Single-domain antibody variants against a DUF2258 protein

The starting design was a nanobody (VHH) that sat across a strand and the adjoining loop of its target, a DUF2258 domain-containing protein from unclassified Candidatus Hadarchaeia. The structures and all shifts in binding described here were computed, not measured. Residues are numbered sequentially along each chain, without an antibody numbering scheme.

Target sequence: MDITEFIGRSVNAPKFLGTLERQGWFVSYTILLAEKHVEDPEGKRIVVAVVLLGDYLWNIQTIRFEEVVYGAERTRRKKLENPPPEIAEKILEEIKHAFERAKELPDHIKKRLEEFKAQTATEAGSF

Starting nanobody: QVQLQESGGGLVQAGGSLRLSCAASGRTSSIREIGWFRKAPGKEREFVAAINLRGSITYYADSVKGRFAFSRDNAKNTVYLQMNSLKPEDTAVYYCVAVVLGDSYDDYFLGKRYWGQGTQVTVSS

Predicted structure:
Amino acid sequence: MDITEFIGRSVNAPKFLGTLERQGWFVSYTILLAEKHVEDPEGKRIVVAVVLLGDYLWNIQTIRFEEVVYGAERTRRKKLENPPPEIAEKILEEIKHAFERAKELPDHIKKRLEEFKAQTATEAGSF
Amino acid sequence: QVQLQESGGGLVQAGGSLRLSCAASGRTSSIREIGWFRKAPGKEREFVAAINLRGSITYYADSVKGRFAFSRDNAKNTVYLQMNSLKPEDTAVYYCVAVVLGDSYDDYFLGKRYWGQGTQVTVSS
């Protein structure tokens, strides 16, 4: 399963984020962010999955993985381009489940999508 | 039906501290998150911080991480934003916002955001 299947797709954001929250994700409804912290099988590394939605279209803009890095003075996070496959697979199944529950869009998002597509087509089609 | 009242703004020297308050009244039990945004002249309104009241989970903009911190007084329905190590770039009108979810997740948009009137923070060099 590839994360690019979800990028750019709009969802019912409250339903999507609420579904993830019930599955143990940390969620902000203010900035439309969800994060899940997963310990790897060896127990030495924390992987963080991050999902971000756009505020206007409620579209999935980001799905990324990070790892927690423990320094002497502070804890940091850095991008993890190759997460452990078992963690990535579990995370993507949870995202897919939330997407399926939230794929029916409310009318105001459908309207914004149609307006955005019309504006983008006009701008791309020069005279 | 949620009303928000900000307070605690003012004039402060760079390096100083202020504590903003956001007092909520009305149907406060329906509030899921309290957030702060700020608006400086000539700039777009920007996110500062938010607290998801389920489990007191906090989020901060990168520009304020480590300097700003939430606290709560549930008896007064009040959220505080402690602002330390203030910089001239922190000068703005600060608005609190309440995010209310409805009875179902479909009502998130209809439960909508309630905004305070804002409090001015000015940081002199």
């Amino acid at each position: 399963m590839d994360i690019t299947e979800f990028i750019g797709r709009s969802v019912n954001a409250p339903k999507f984020l609420g579904t993830l929250e019930r599955q143990g994700w940390f969620v902000s409804y203010t900035i439309l962010l969800a994060e899940k912290h997963v310990e790897d099988p060896e127990g030495k590394r924390i992987v963080v999955a991050v999902v971000l939605l756009g505020d206007y279209l409620w579209n999935i803009q980001t799905i990324r993985f990070e790892e927690v890095v423990y320094g002497a003075e502070r804890t940091r996070r850095k991008k993890l381009e190759n997460p452990p496959p078992e963690i990535a697979e579990k995370i993507l199944e949870e995202i897919k489940h939330a997407f399926e529950r939230a794929k029916e869009l409310p009318d105001h998002i459908k309207k914004r999508l149609e307006e955005f597509k019309a504006q983008t087509a006009t701008e791309a089609g020069s005279f | 039906q949620v009303q928000l009242q900000e307070s605690g703004g003012g004039l402060v020297q760079a390096g100083g501290s202020l504590r903003l308050s956001c007092a909520a009244s009305g149907r406060t039990s329906s509030i899921r998150e309290i957030g702060w945004f700020r608006k400086a002249p000539g700039k777009e309104r920007e996110f500062v911080a938010a607290i998801n009241l389920r489990g007191s989970i906090t989020y901060y903009a990168d520009s304020v991480k480590g300097r700003f911190a939430f606290s709560r007084d549930n008896a007064k329905n009040t959220v505080y934003l402690q602002m330390n190590s203030l910089k001239p770039e922190d000068t703005a009108v600060y608005y609190c916002v309440a995010v209310v979810l409805g009875d179902s997740y479909d009502d998130y948009f209809l439960g909508k955001r309630y905004w305070g009137q804002g409090t001015q923070v000015t940081v002199s060099s």

In CDR1, Glu33 hydrogen-bonded to the target's Ser28 and Thr30 and to the loop backbone, while Arg32 formed a salt bridge with the target's Glu21. Binder residues Phe37, Phe47 and Ala50 surrounded the target's Thr30. In CDR2, Asn52, Ile57 and Tyr59 lined the target strand, and CDR3 reached toward the helix bearing the target's Pro14 and Arg22. Each variant was made from the best design so far, called the parent, and every change named is in the binder.

The first variant, Tyr59Leu in CDR2, was a far poorer predicted binder. The tyrosine had hydrogen-bonded to the backbone of the target's Val27 and lain against Val27, Ser28, Ile31 and Leu33. With leucine, no reliable pose emerged, suggesting that a smaller aliphatic side chain could not cover this stretch of the target.

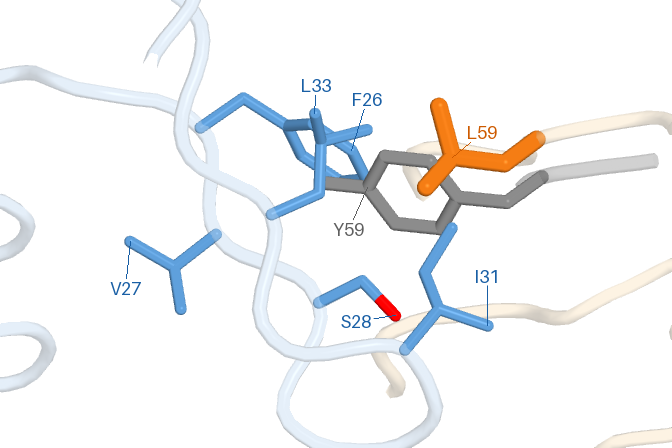
Tyr59Leu beside target Phe26, Val27, Ser28, Ile31 and Leu33, with the old side chain gray, the new one orange and target residues blue. Dashes in these pictures mark polar contacts in a single prediction; the discussion ignores those that don't recur across predictions.

Ile57Thr in CDR2 and Tyr108Phe in CDR3 together strengthened predicted binding, and this variant became the parent. Threonine kept the isoleucine's contact with the target's Phe26. Tyr108 had rested on the target's Pro14, whereas the phenylalanine only grazed the target's Pro106. These contacts offered no clear explanation, and neither change could be credited alone.

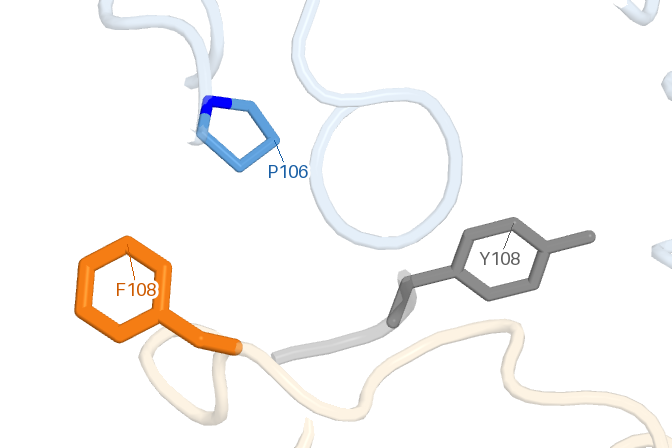
Tyr108Phe near target Pro106, with the old binder laid onto the new pose.

With Thr57Leu and Val99Gln, predicted affinity fell sharply. Leu57 still touched the target's Phe26, and Gln99 in CDR3 still touched the target's Tyr29, but the binder's Tyr105 lost its contact with the target's Lys15. A longer, polar side chain may have suited the Tyr29 ring less well than valine, although the leucine could equally have been responsible.

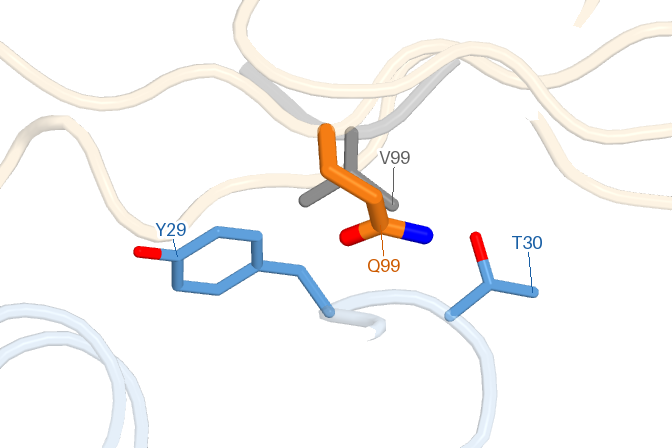
Val99Gln beside target Tyr29 and Thr30.

Combining Glu33Lys, Tyr105Thr and Phe108Val was predicted to impair binding severely, and no dependable pose was found. Lysine put a positive hydrogen-bond donor where a carboxylate had engaged the target's Ser28 to Thr30. Threonine removed a ring that had contacted the target's Lys15, Arg22 and Arg101, while Phe108 had contributed little contact. The charge reversal was a plausible cause, but it was not tested alone.

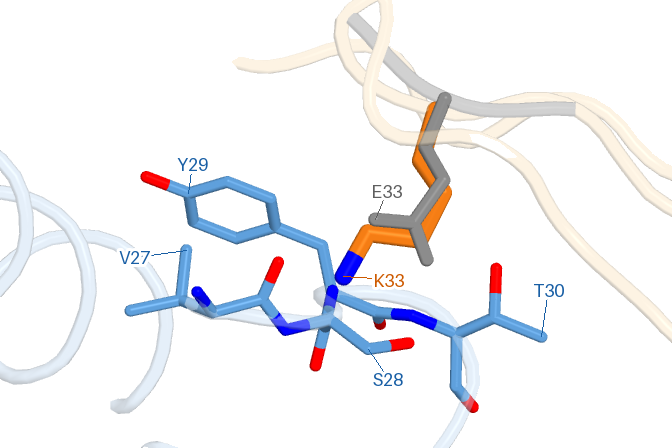
Glu33Lys near target Val27 to Thr30, with the variant laid onto the earlier design's pose.

Tyr59Trp gave a better predicted binder and was carried forward. Tryptophan gave up the hydrogen bond to the target's Val27 backbone but retained contact with Val27, Ser28 and Leu33, and extended to Phe26 and Glu35. The binder's Arg113 also gained a hydrogen bond to the target's Tyr29 backbone and a contact with Thr30. Broad aromatic coverage of the strand appeared to be worth more than the tyrosine's hydroxyl.

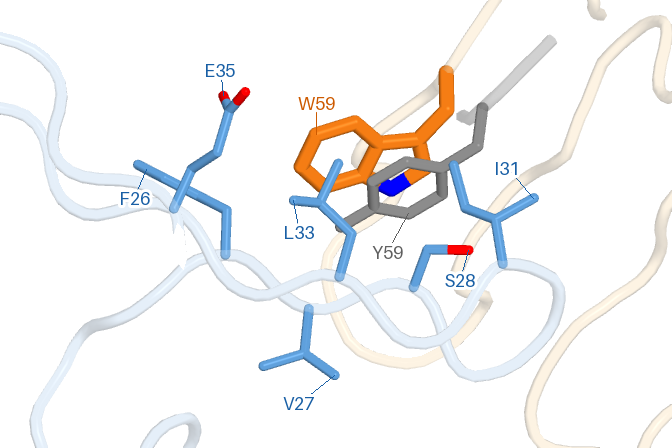
Tyr59Trp with target Phe26, Val27, Ser28, Ile31, Leu33 and Glu35.

Predicted binding was much weaker with Glu33Gln alone. Glutamate had hydrogen-bonded to the target's Ser28 and Thr30 and to the backbone of Tyr29 and Thr30, and the glutamine variant had no trustworthy pose. Glutamine is almost the same size, but it is neutral and replaces one acceptor oxygen with a donor. Together with the lysine variant, this suggested that the loop needed a carboxylate to receive its hydrogen bonds.

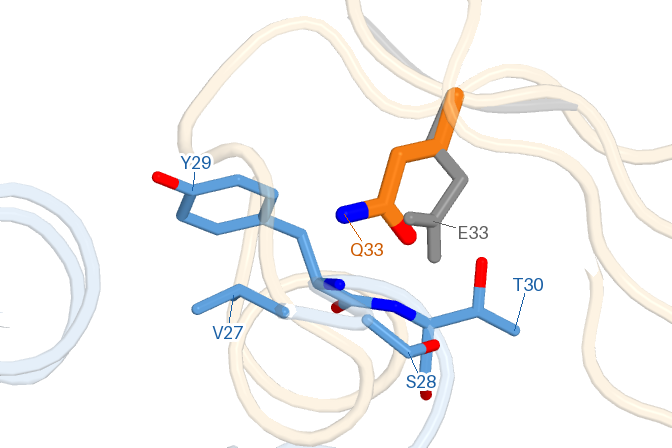
Glu33Gln near target Val27 to Thr30, with the variant laid onto the earlier design's pose.

The combination of Trp59Tyr, Leu101Phe and Asp106Ala lowered predicted affinity greatly. The pose shifted, and Tyr59 hydrogen-bonded to the backbone of the target's Phe26 and Val27 while covering less of the strand. In CDR3, Phe101 added the target's Pro14 to its Tyr29 contact, and Ala106 lost the aspartate's faint contacts. Giving up tryptophan probably contributed, but the CDR3 changes may have too.

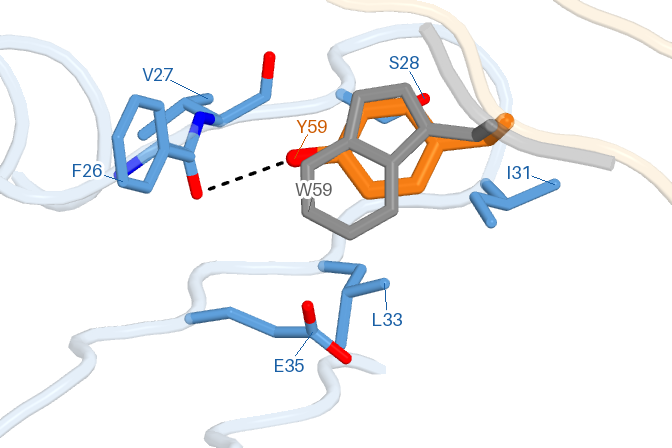
Trp59Tyr with target Phe26, Val27, Ser28, Ile31, Leu33 and Glu35.

Ser56Gly with Thr57Leu made a much poorer predicted binder. Neither residue at position 56 held a steady target contact, and Leu57 stayed against the target's Phe26. However, the binder's Asn52 lost its hydrogen bond to the target's Glu21, and Arg113 lost its packing against the target's Thr30. Glycine may have loosened CDR2. Leucine had now appeared in two much weaker predicted binders, making it suspect, though it was never isolated.

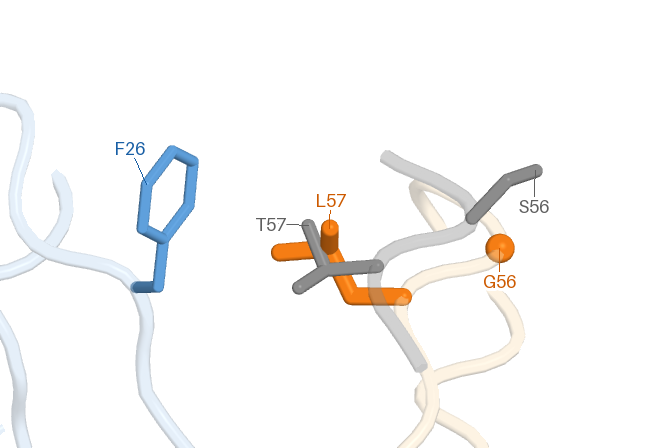
Ser56Gly and Thr57Leu near target Phe26.

Asn52Tyr was predicted to impair binding heavily. The small CDR2 amide had linked the target's Glu21 and Val27 backbone through hydrogen bonds, and with tyrosine the complex could not be placed with confidence. A bulky ring probably could neither fit this space nor reproduce both bonds.

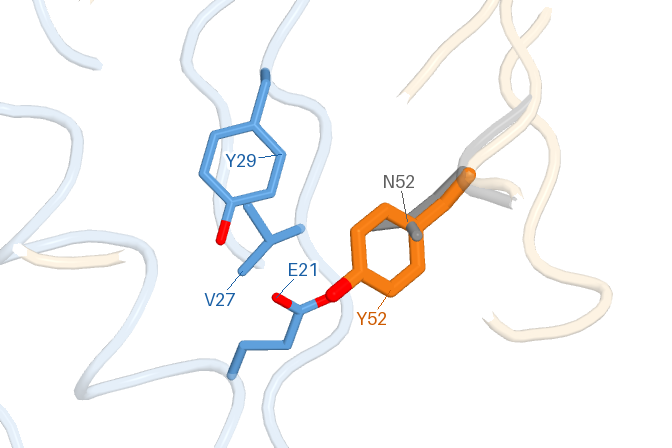
Asn52Tyr near target Glu21, Val27 and Tyr29, with the variant laid onto the earlier design's pose.

For Gly35Asp, Leu101Val and Phe109Arg, predicted binding was far weaker. The nanobody adopted a different pose, in which Arg109 formed salt bridges with the target's Glu35 and Glu66 but lay near its positively charged Arg64 and Arg77. Val101 left the target's Tyr29 and just brushed Phe26, and Asp35 made no lasting contact. Gly35 had been close to the target's Thr30, so a charged side chain there may have disturbed the original fit.

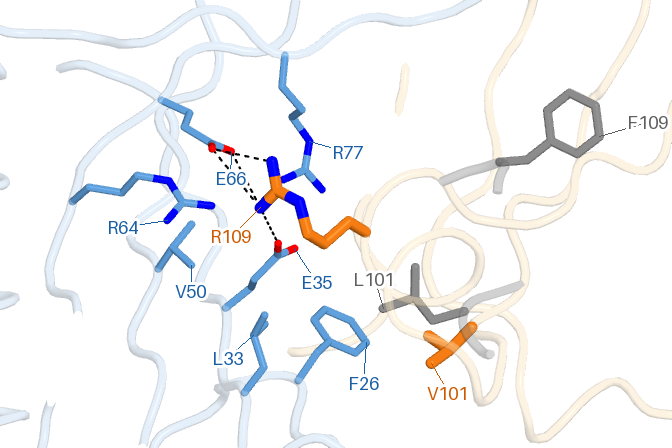
Phe109Arg and Leu101Val with target Phe26, Leu33, Glu35, Arg64, Glu66 and Arg77, the old binder laid onto the new pose.

Gly55Ser raised predicted affinity, and the variant became the parent. Neither glycine nor serine at this CDR2 position touched the target consistently, so the contacts did not explain the gain. Serine permits fewer backbone conformations and may have steadied the loop.

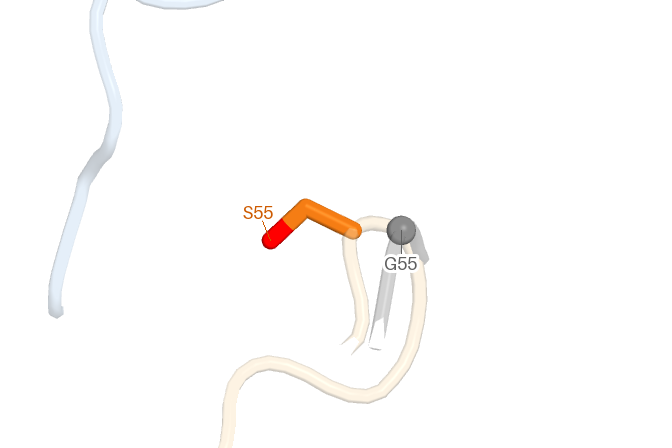
Gly55Ser, with no target residue close enough to be drawn.

Predicted affinity fell with Arg32Asn, Ala50Ser and Val99Ile. Asparagine lost the arginine's salt bridge to the target's Glu21 and its hold on Tyr29, and Ile99 made only marginal contact with the target's Tyr29 and Thr30. The binder's Arg113 also lost its Thr30 packing and its salt bridge to the target's Asp55. Ser50 added a hydrogen bond to the target's Ser28, and the binder's Phe108 found new hydrophobic contacts, but these apparently did not compensate.

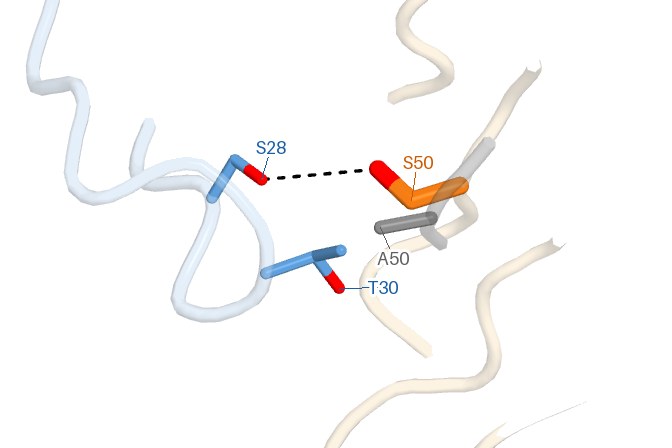
Ala50Ser beside target Ser28 and Thr30.

Asp107Asn and Leu110Phe, both in CDR3, left predicted binding essentially unchanged, and the parent was kept. Position 107 had no stable target contact as either residue. Phe110 reached the target's Pro14, which leucine had not, while the binder's Arg113 lost its packing against the target's Thr30. The gain and loss may have offset each other.

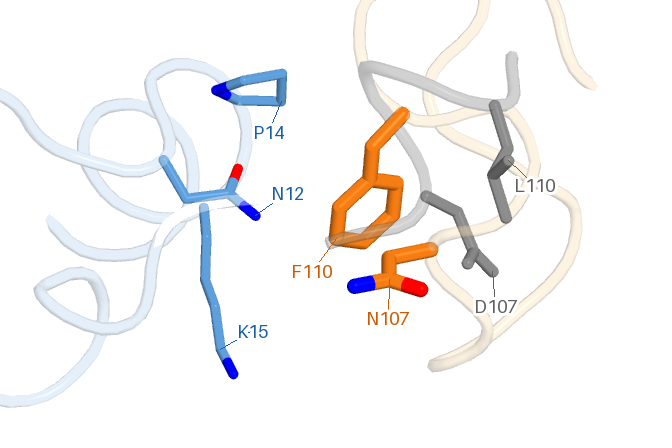
Leu110Phe and Asp107Asn near target Asn12, Pro14 and Lys15, with the old binder laid onto the new pose.

Ser104Asp, Leu110Phe and Lys112Pro were together predicted to improve binding, and all three were carried forward. This time Phe110 settled among the target's Pro14, Tyr29, Leu32 and Trp58, a hydrophobic patch well suited to an aromatic ring. Positions 104 and 112 made no steady target contact before or after. The binder's Asp106 and Asp107 gained salt bridges to the target's Arg22 and Lys15, respectively, while Arg113 lost its bridge to the target's Asp55. Proline and the more negative charge may have reshaped CDR3 against this basic helix, but no single change could be credited.

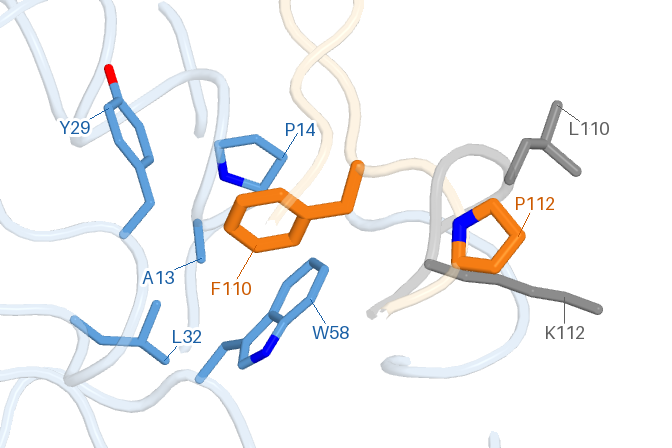
Leu110Phe and Lys112Pro with target Ala13, Pro14, Tyr29, Leu32 and Trp58, the old binder laid onto the new pose.

Trp59Tyr, Val99Gln and Asp106Glu produced a poorer predicted binder. Tyr59 regained the bond to the target's Val27 backbone but lost Phe26, and Gln99 scarcely reached the target's Tyr29, where valine had contacted both Tyr29 and Thr30. Glu106 kept the salt bridge to the target's Arg22 but not the backbone hydrogen bond with its Arg101. The binder's Phe108 also withdrew from the target's Lys15 and Arg22, and Arg113 lost its bond to the target's Tyr29 backbone. Several small losses probably added up.

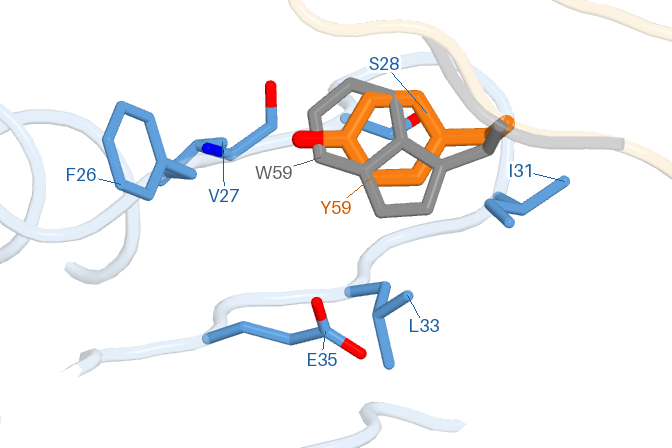
Trp59Tyr beside target Phe26, Val27, Ser28, Ile31, Leu33 and Glu35.

The best design overall carried Gly55Ser, Ile57Thr, Tyr59Trp, Ser104Asp, Tyr108Phe, Leu110Phe and Lys112Pro. Its predicted binding was far stronger than that of the starting design, and its interface was modelled with confidence.

Final nanobody: QVQLQESGGGLVQAGGSLRLSCAASGRTSSIREIGWFRKAPGKEREFVAAINLRSSTTWYADSVKGRFAFSRDNAKNTVYLQMNSLKPEDTAVYYCVAVVLGDDYDDFFFGPRYWGQGTQVTVSS

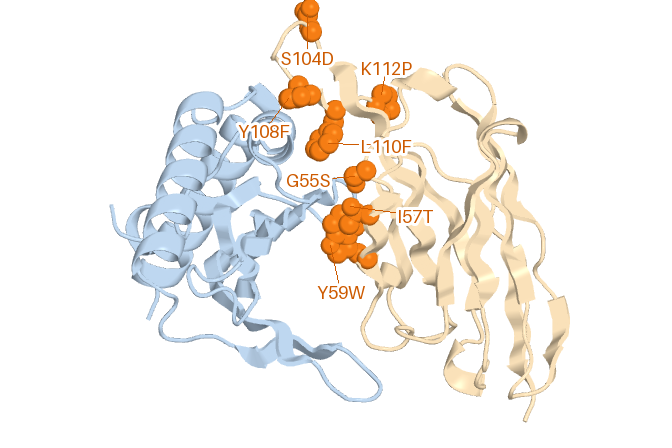
The whole final complex, with the target pale blue, the binder pale orange and side chains that differ from the start shown as orange spheres.

The predictions favored a binder anchored on the target's Phe26 to Leu33 segment. Single changes gave the clearest evidence, supporting a carboxylate at binder position 33 for the Ser28 to Thr30 turn, a small hydrogen-bonding amide at 52, a broad aromatic at 59, preferably tryptophan, and serine over glycine at 55. Less directly, they favored the binder's Arg32 opposite the target's Glu21, and Val99 and Leu101 against the target's Tyr29. In the best model, the binder's Phe37, Phe47, Ala50 and Arg113 enclosed the target's Thr30, Phe108 and Phe110 covered the surface around the target's Pro14, and Asp103, Asp106 and Asp107 paired with the target's Arg22 and Lys15.

The predictions argued against removing the negative charge at binder position 33, adding bulk at 52 or placing leucine at 59. Leu57 and Gln99 were also unfavorable each time they appeared, although always alongside other changes.